# Fitting a minibinder to an Arenibacter winged helix-turn-helix

The surface covered on this winged helix-turn-helix protein from Arenibacter centres on strands that display two phenylalanines. Neighbouring loops add arginines and a leucine, and a helix contributes a proline. A helical minibinder of 77 residues lies across this mixture of nonpolar and charged groups. All structures and effects described here come from computed models of the interface, not from measurements.

Target sequence: MKLNYSILEFLYRNRKRGFSRITHICLDPNRATQIARKMKEEGLIDFKQRRFMGSNGELSFIAPPALMITPLGIEMIESQDME

Starting binder sequence: QSELERLQPIVQDFILRVAREERGRLPDTPESRRGQRAVRRFLEAMARRQGIPLESIRELSPEEAFDAAVAALPQLQ

In silico complex, binder last:
Amino acid sequence: MKLNYSILEFLYRNRKRGFSRITHICLDPNRATQIARKMKEEGLIDFKQRRFMGSNGELSFIAPPALMITPLGIEMIESQDME
Amino acid sequence: QSELERLQPIVQDFILRVAREERGRLPDTPESRRGQRAVRRFLEAMARRQGIPLESIRELSPEEAFDAAVAALPQLQ
């Protein structure tokens, strides 16, 4: 809950920059991915992740996500409930 | 001793220092530029080992390379 708020506020402040890294808020790439997935399910953000594939087509690792606030997320921040 | 094994602690120390001191931002200092070069060498060594195309590493921005290194070092919290 509190970490999600910090992430949403950061993305709101940077909404004109498109997709933004959240490494400074959450260094752990696995936790960041789990949070991004949950926030996307709630309609608050979208995200993208780069995948690095090995020579046999197996996934080698996934970069941490980059996130962008959605119109619903903006509405939530601007509705006084968040500010 | 492989280049990957030699670079891993250097890159890990750089990542932790950036997280601790700069909130994950890459400052424009000689120290940071040295760390960023170590990051790219580490990622290219990893790519060679795992068969990842080197072009995928070389096209990354400094911030993307830093984040890729964070993901490639599973020993980080």

At the start, binder I52, I57, L60 and A68 gather around target F52, while binder I52 and A72 meet target F61. Binder D67 forms a salt bridge with target R21. Each mutant is made from, and compared with, the best design so far, called the parent.

## Helices 3 and 4 and their connecting loop

What happens with S56Q+A71M? The mutant ranks worse. In the parent, S56 on helix 3 only grazes target R50 and F52, and A71 on helix 4 rests against target A63. The mutant cannot be placed reliably on the target, and the pair alone does not show which replacement matters.

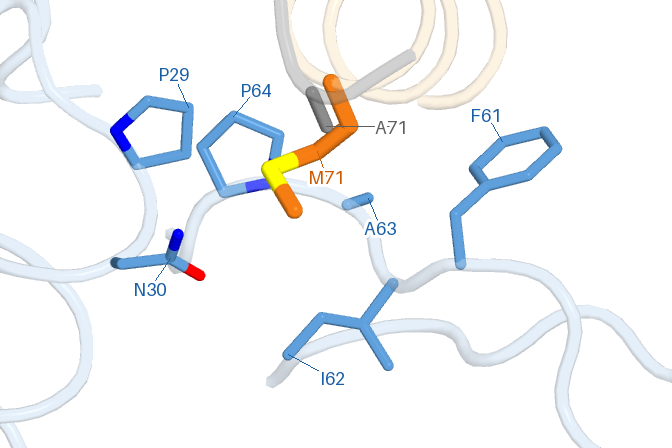
A71M near target P29, F61, A63 and P64, with the old side chain gray, the new one orange and target residues blue. Throughout, dashed lines are the polar contacts of just the one model drawn; a bond that most other predictions lack is treated as absent in the text.

How does A71M fare alone? It too is disfavored by the calculation, so it needs no help from S56Q to lower the ranking. No dependable arrangement emerges, but a long methionine may not fit where alanine's methyl group meets target A63.

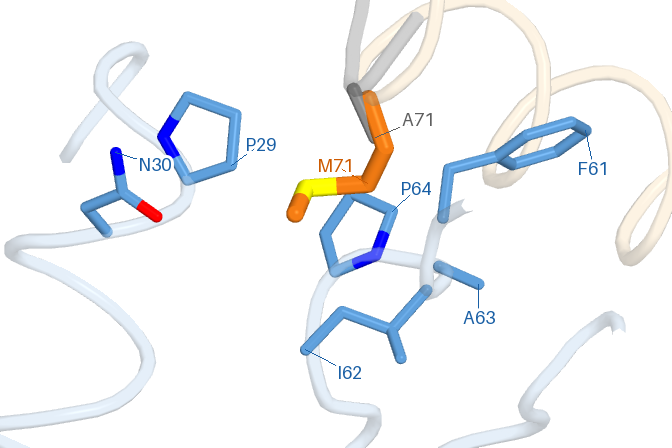
A71M alone, among target P29, N30, F61, I62, A63 and P64.

What does A65R do? This replacement is predicted to be damaging. Binder A65, on helix 4, has no consistent partner on the target, and the arginine mutant's placement is uncertain. The contacts do not explain the result.

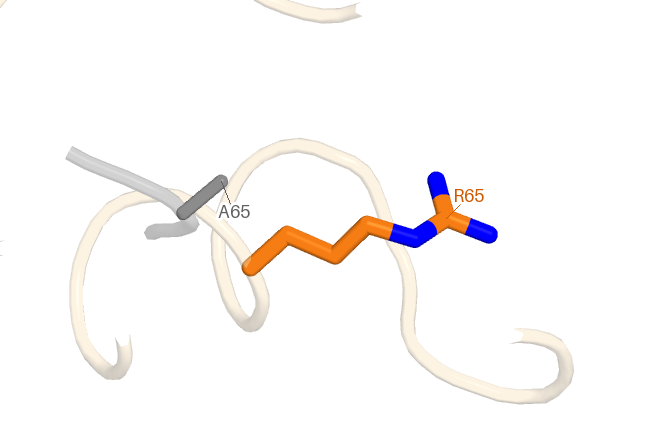
A65R, with no target residue close enough to be drawn.

How does L60M+A71W compare? The modelled interaction gets weaker, with no well-defined complex. In the parent, loop residue L60 lies against target R50 and F52. Tryptophan at binder position 71 could crowd target A63, as suspected for methionine, although L60M may also contribute.

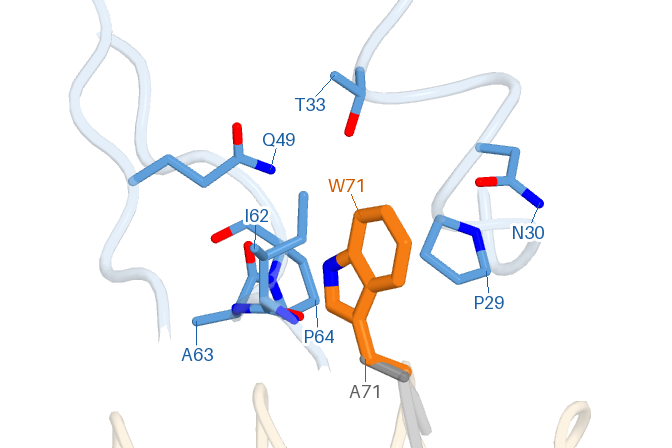
A71W with nearby target residues, including P29, T33, Q49, A63 and P64.

What follows from S56D? The mutant ranks far better and becomes the parent. Where serine hardly reached the target, aspartate forms a salt bridge with target R50 and packs against target F52. Elsewhere, binder A19 gains contact with target L27 and binder A68 with target F61, while binder Q50 loses its hydrogen bond to target S60. Placing a short, negative side chain beside a positive arginine is the likeliest source of the gain.

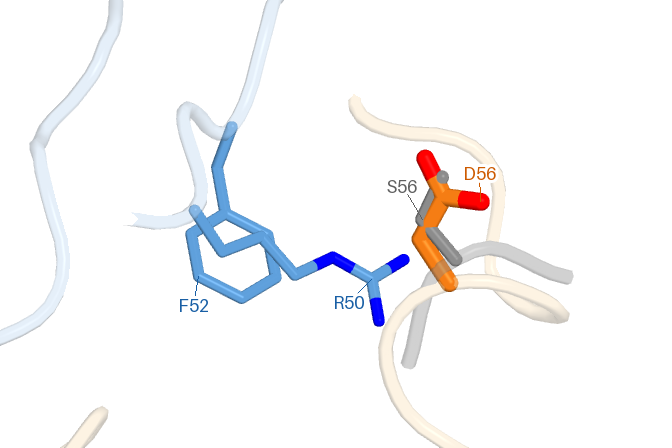
S56D beside target R50 and F52.

## Around the target's phenylalanines

What is the effect of I57V? It is expected to reduce affinity. Isoleucine on helix 3 reaches target F52, whereas valine, one carbon smaller, keeps no steady contact, suggesting that the extra reach matters. Binder A68 also loses target F61, and binder R25 comes near the similarly charged target R17.

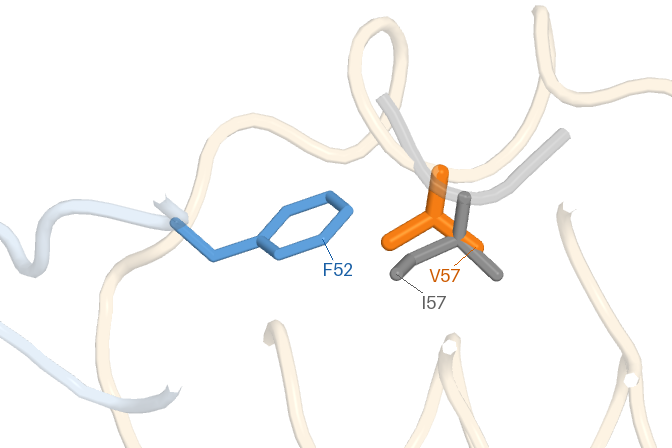
I57V next to target F52.

Where does A72W rank? It ranks far worse than the parent. The alanine on helix 4 sits against target F61, and with tryptophan the calculation finds no convincing way to dock the binder. Aromatic rings often pack well together, but there is probably too little room for another here.

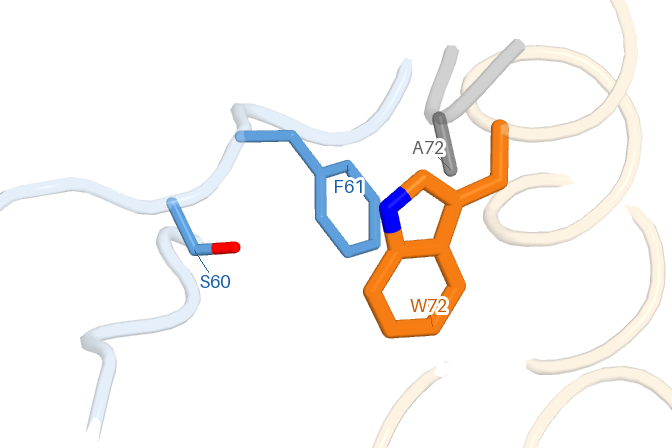
A72W with target S60 and F61.

What comes of G51A? The calculation strongly disfavors it. Binder G51, in the loop after helix 2, skims target M53, G54 and S55 in the parent, and the mutant's position is unresolved. Glycine permits backbone angles and close approaches that alanine resists, and either could matter in this loop.

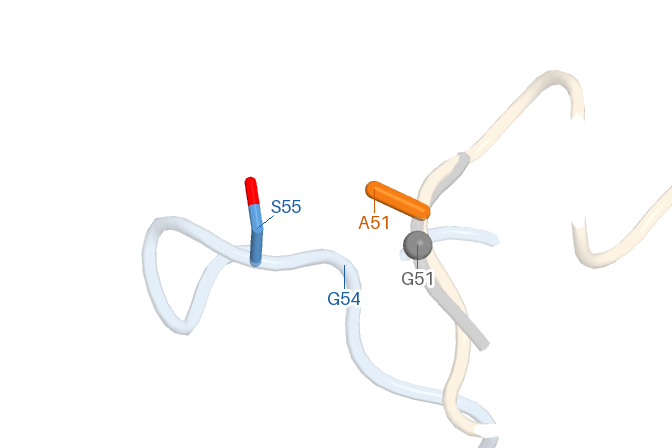
G51A beside target G54 and S55.

How does P53H+D56L perform? The modelled interaction gets much weaker, and no trustworthy complex results. Binder P53 only brushes target M53, whereas binder D56 pairs with target R50 and touches target F52. Leucine cannot make that salt bridge, which is a plausible cause, though its effect is not separated from that of P53H.

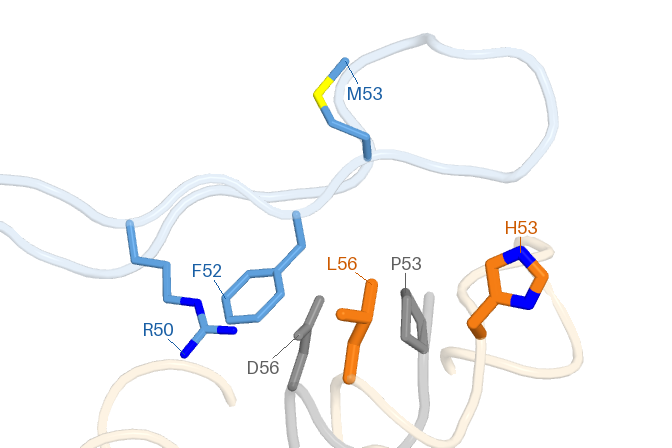
P53H+D56L with target R50, F52 and M53.

## The target's R21 loop and neighbouring surface

What does E63S+A68M bring? The pair is predicted to be very damaging. On the parent's helix 4, E63 lies against target R21, and A68 against target F52 and F61. The mutant has no reliable binding geometry. Serine may be too short to reach the arginine, methionine may crowd the rings, or both.

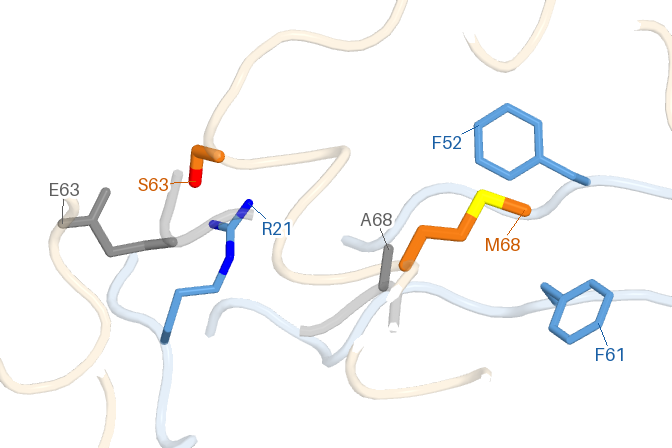
E63S+A68M with target R21, F52 and F61.

What about R23G+P53D? This mutant is favored by the calculation, and both replacements join S56D in the parent. Before and after, binder loop positions 23 and 53 make only glancing contact with target H24 and M53, respectively. Binder R25 also approaches target R17, a like-charge pairing that would not normally help. Altered loop flexibility or a more negative binder might suit this arginine-bearing surface, but the contacts do not explain the gain or single out either replacement.

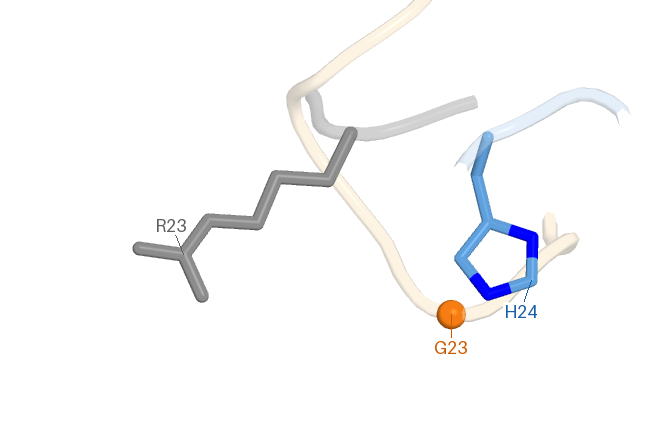
R23G near target H24, with the old binder laid onto the new pose.

How does the interface respond to D67Y? Affinity is expected to fall sharply. Binder D67 packs against target R21 and P64, forms a salt bridge with that arginine and hydrogen-bonds to target T23. The tyrosine mutant cannot be positioned with confidence. A large, neutral ring presumably cannot reproduce the polar contacts of a compact carboxylate.

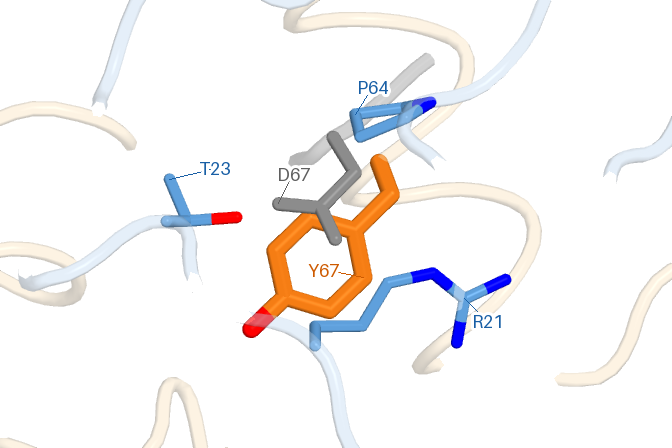
D67Y among target R21, T23 and P64.

What results from L16S+E22G? The mutant ranks worse. Binder L16 on helix 1 lightly touches target L27 and serine does not, while binder position 22 has no steady contact in either form. Binder A68 also loses contact with target F61. The effect may be indirect, through helix packing or loop shape, and cannot be assigned to one replacement.

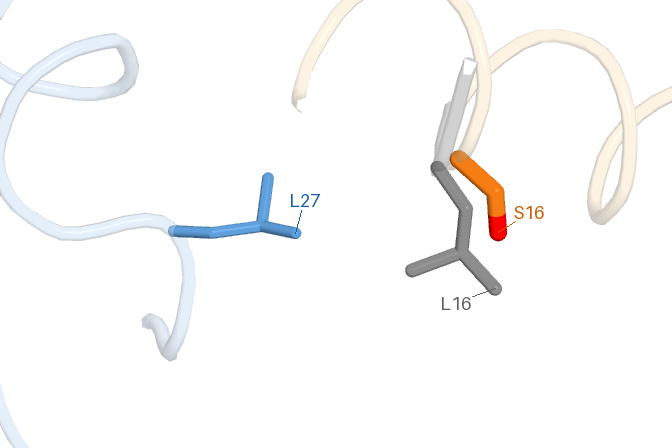
L16S near target L27.

## From the target's strands to P29

How does A72M fare? It is strongly disfavored by the calculation. Methionine packs against target F61 as alanine did, but its surroundings change. Binder A71 gains target F61, and binder Q50 regains its hydrogen bond to target S60. Meanwhile binder A68, V70 and Q75 lose their packing on target F52, P29 and F61, respectively. The longer side chain seems to keep its own contact at the cost of the fit along helix 4.

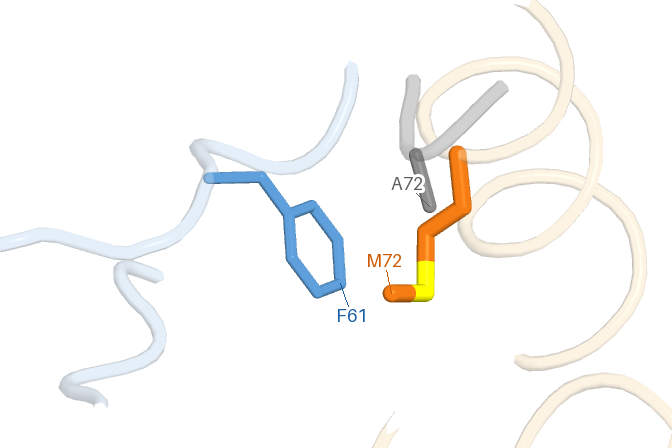
A72M against target F61.

What happens with M46Q+L60H? The mutant ranks far worse. In the parent, M46 on helix 2 just reaches target F61, and L60 packs against target R50 and F52. The new complex is too uncertain to read. Both replacements put more polar groups near the phenylalanines, so either could spoil nonpolar packing.

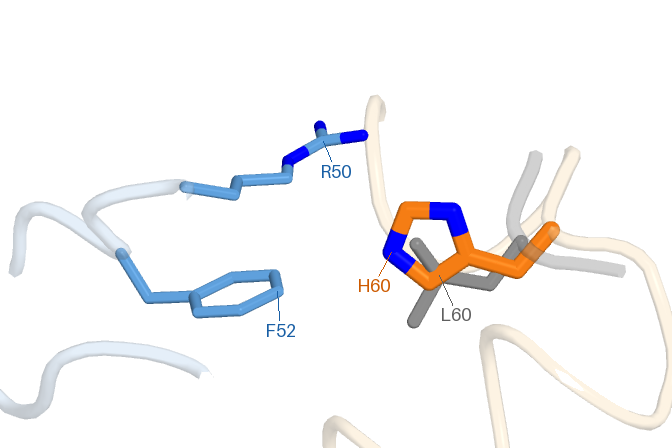
L60H near target R50 and F52, with the mutant laid onto the earlier design's pose.

What does P74A do? It is predicted to be advantageous and is carried into the parent. Proline had no steady target contact, while alanine packs against target P29. Binder M46 also settles against target F61, as binder Q75 gives up its packing there. Besides adding a contact, alanine may make the end of helix 4 more regular, since proline lacks the backbone NH used in helical hydrogen bonds.

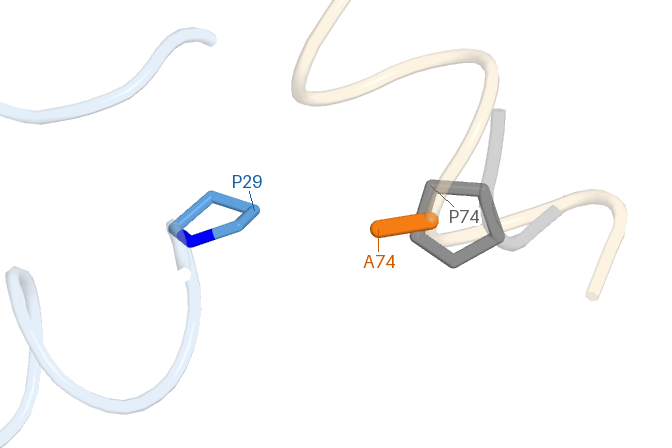
P74A beside target P29.

What is the effect of A72E? The modelled interaction becomes far weaker. Alanine's contact with target F61 gives way to a complex with no settled arrangement. Burying a charge against the ring is probably costly, but neutral methionine and tryptophan also rank far worse here, making size the simplest shared explanation.

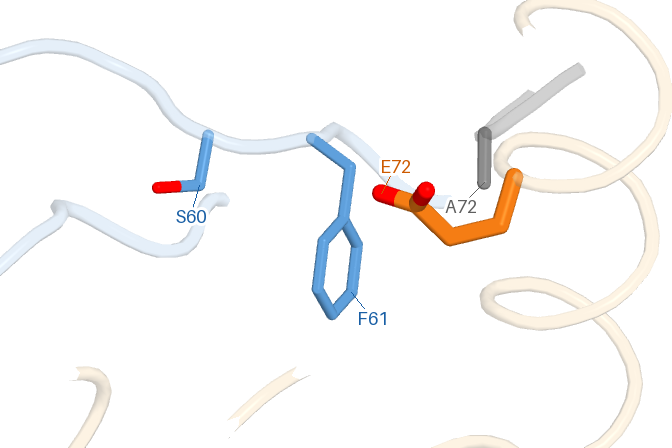
A72E with target S60 and F61.

How does Q50H+L60F compare? It is expected to reduce affinity greatly. The parent's Q50 makes a backbone-to-backbone hydrogen bond with target S55, and its L60 contacts target R50 and F52. No credible placement is found for the mutant. Histidine retains the backbone groups needed for that bond, so the trouble may lie in accommodating either new ring.

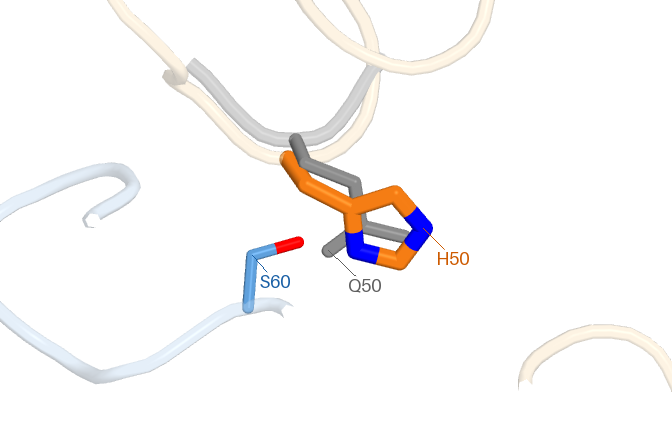
Q50H near target S60, with the mutant laid onto the earlier design's pose.

## The whole interface

The best design in the series carries R23G+P53D+S56D+P74A. It ranks far better than the start, and its interface is predicted with confidence.

Final binder sequence: QSELERLQPIVQDFILRVAREEGGRLPDTPESRRGQRAVRRFLEAMARRQGIDLEDIRELSPEEAFDAAVAALAQLQ

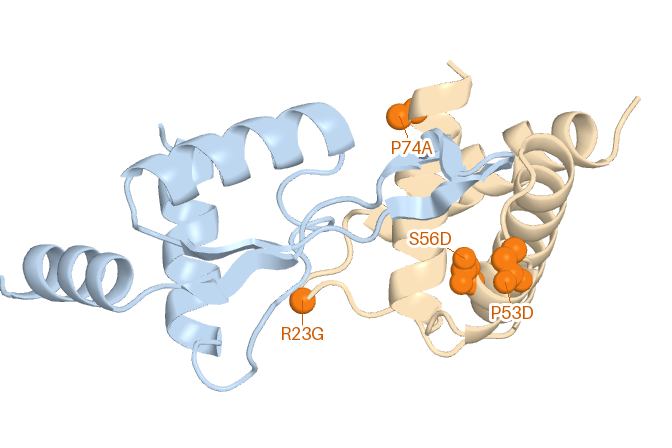
The whole final complex, with the target pale blue, the binder pale orange and side chains that differ from the start as orange spheres.

The predictions favor a closely fitted nonpolar centre. Binder I52, I57, L60 and A68 cover target F52, and binder M46, I52, A71 and A72 cover target F61. Isoleucine is preferred to valine at binder position 57, and alanine to every larger residue tried at 71 and 72. Nonpolar packing extends to target L27 through binder I15, A19 and V70, and to target P29 through binder V70 and A74.

Around this centre, the calculations favor acidic side chains facing the target's arginines. Binder D56 and E59 pair with target R50, and binder D67 engages target R21 and T23, with single replacements supporting both aspartates. Hydrogen bonds involving backbone atoms link binder G24, Q50 and Q75 to target R21, S55 and S60, respectively.

On the binder, the predictions argue against enlarging A71 or A72, adding a side chain at G51, shortening I57, placing arginine at 65, or giving up D56 or D67. Keeping M46, L60 and A68 also looks prudent, although their replacements appear only in pairs.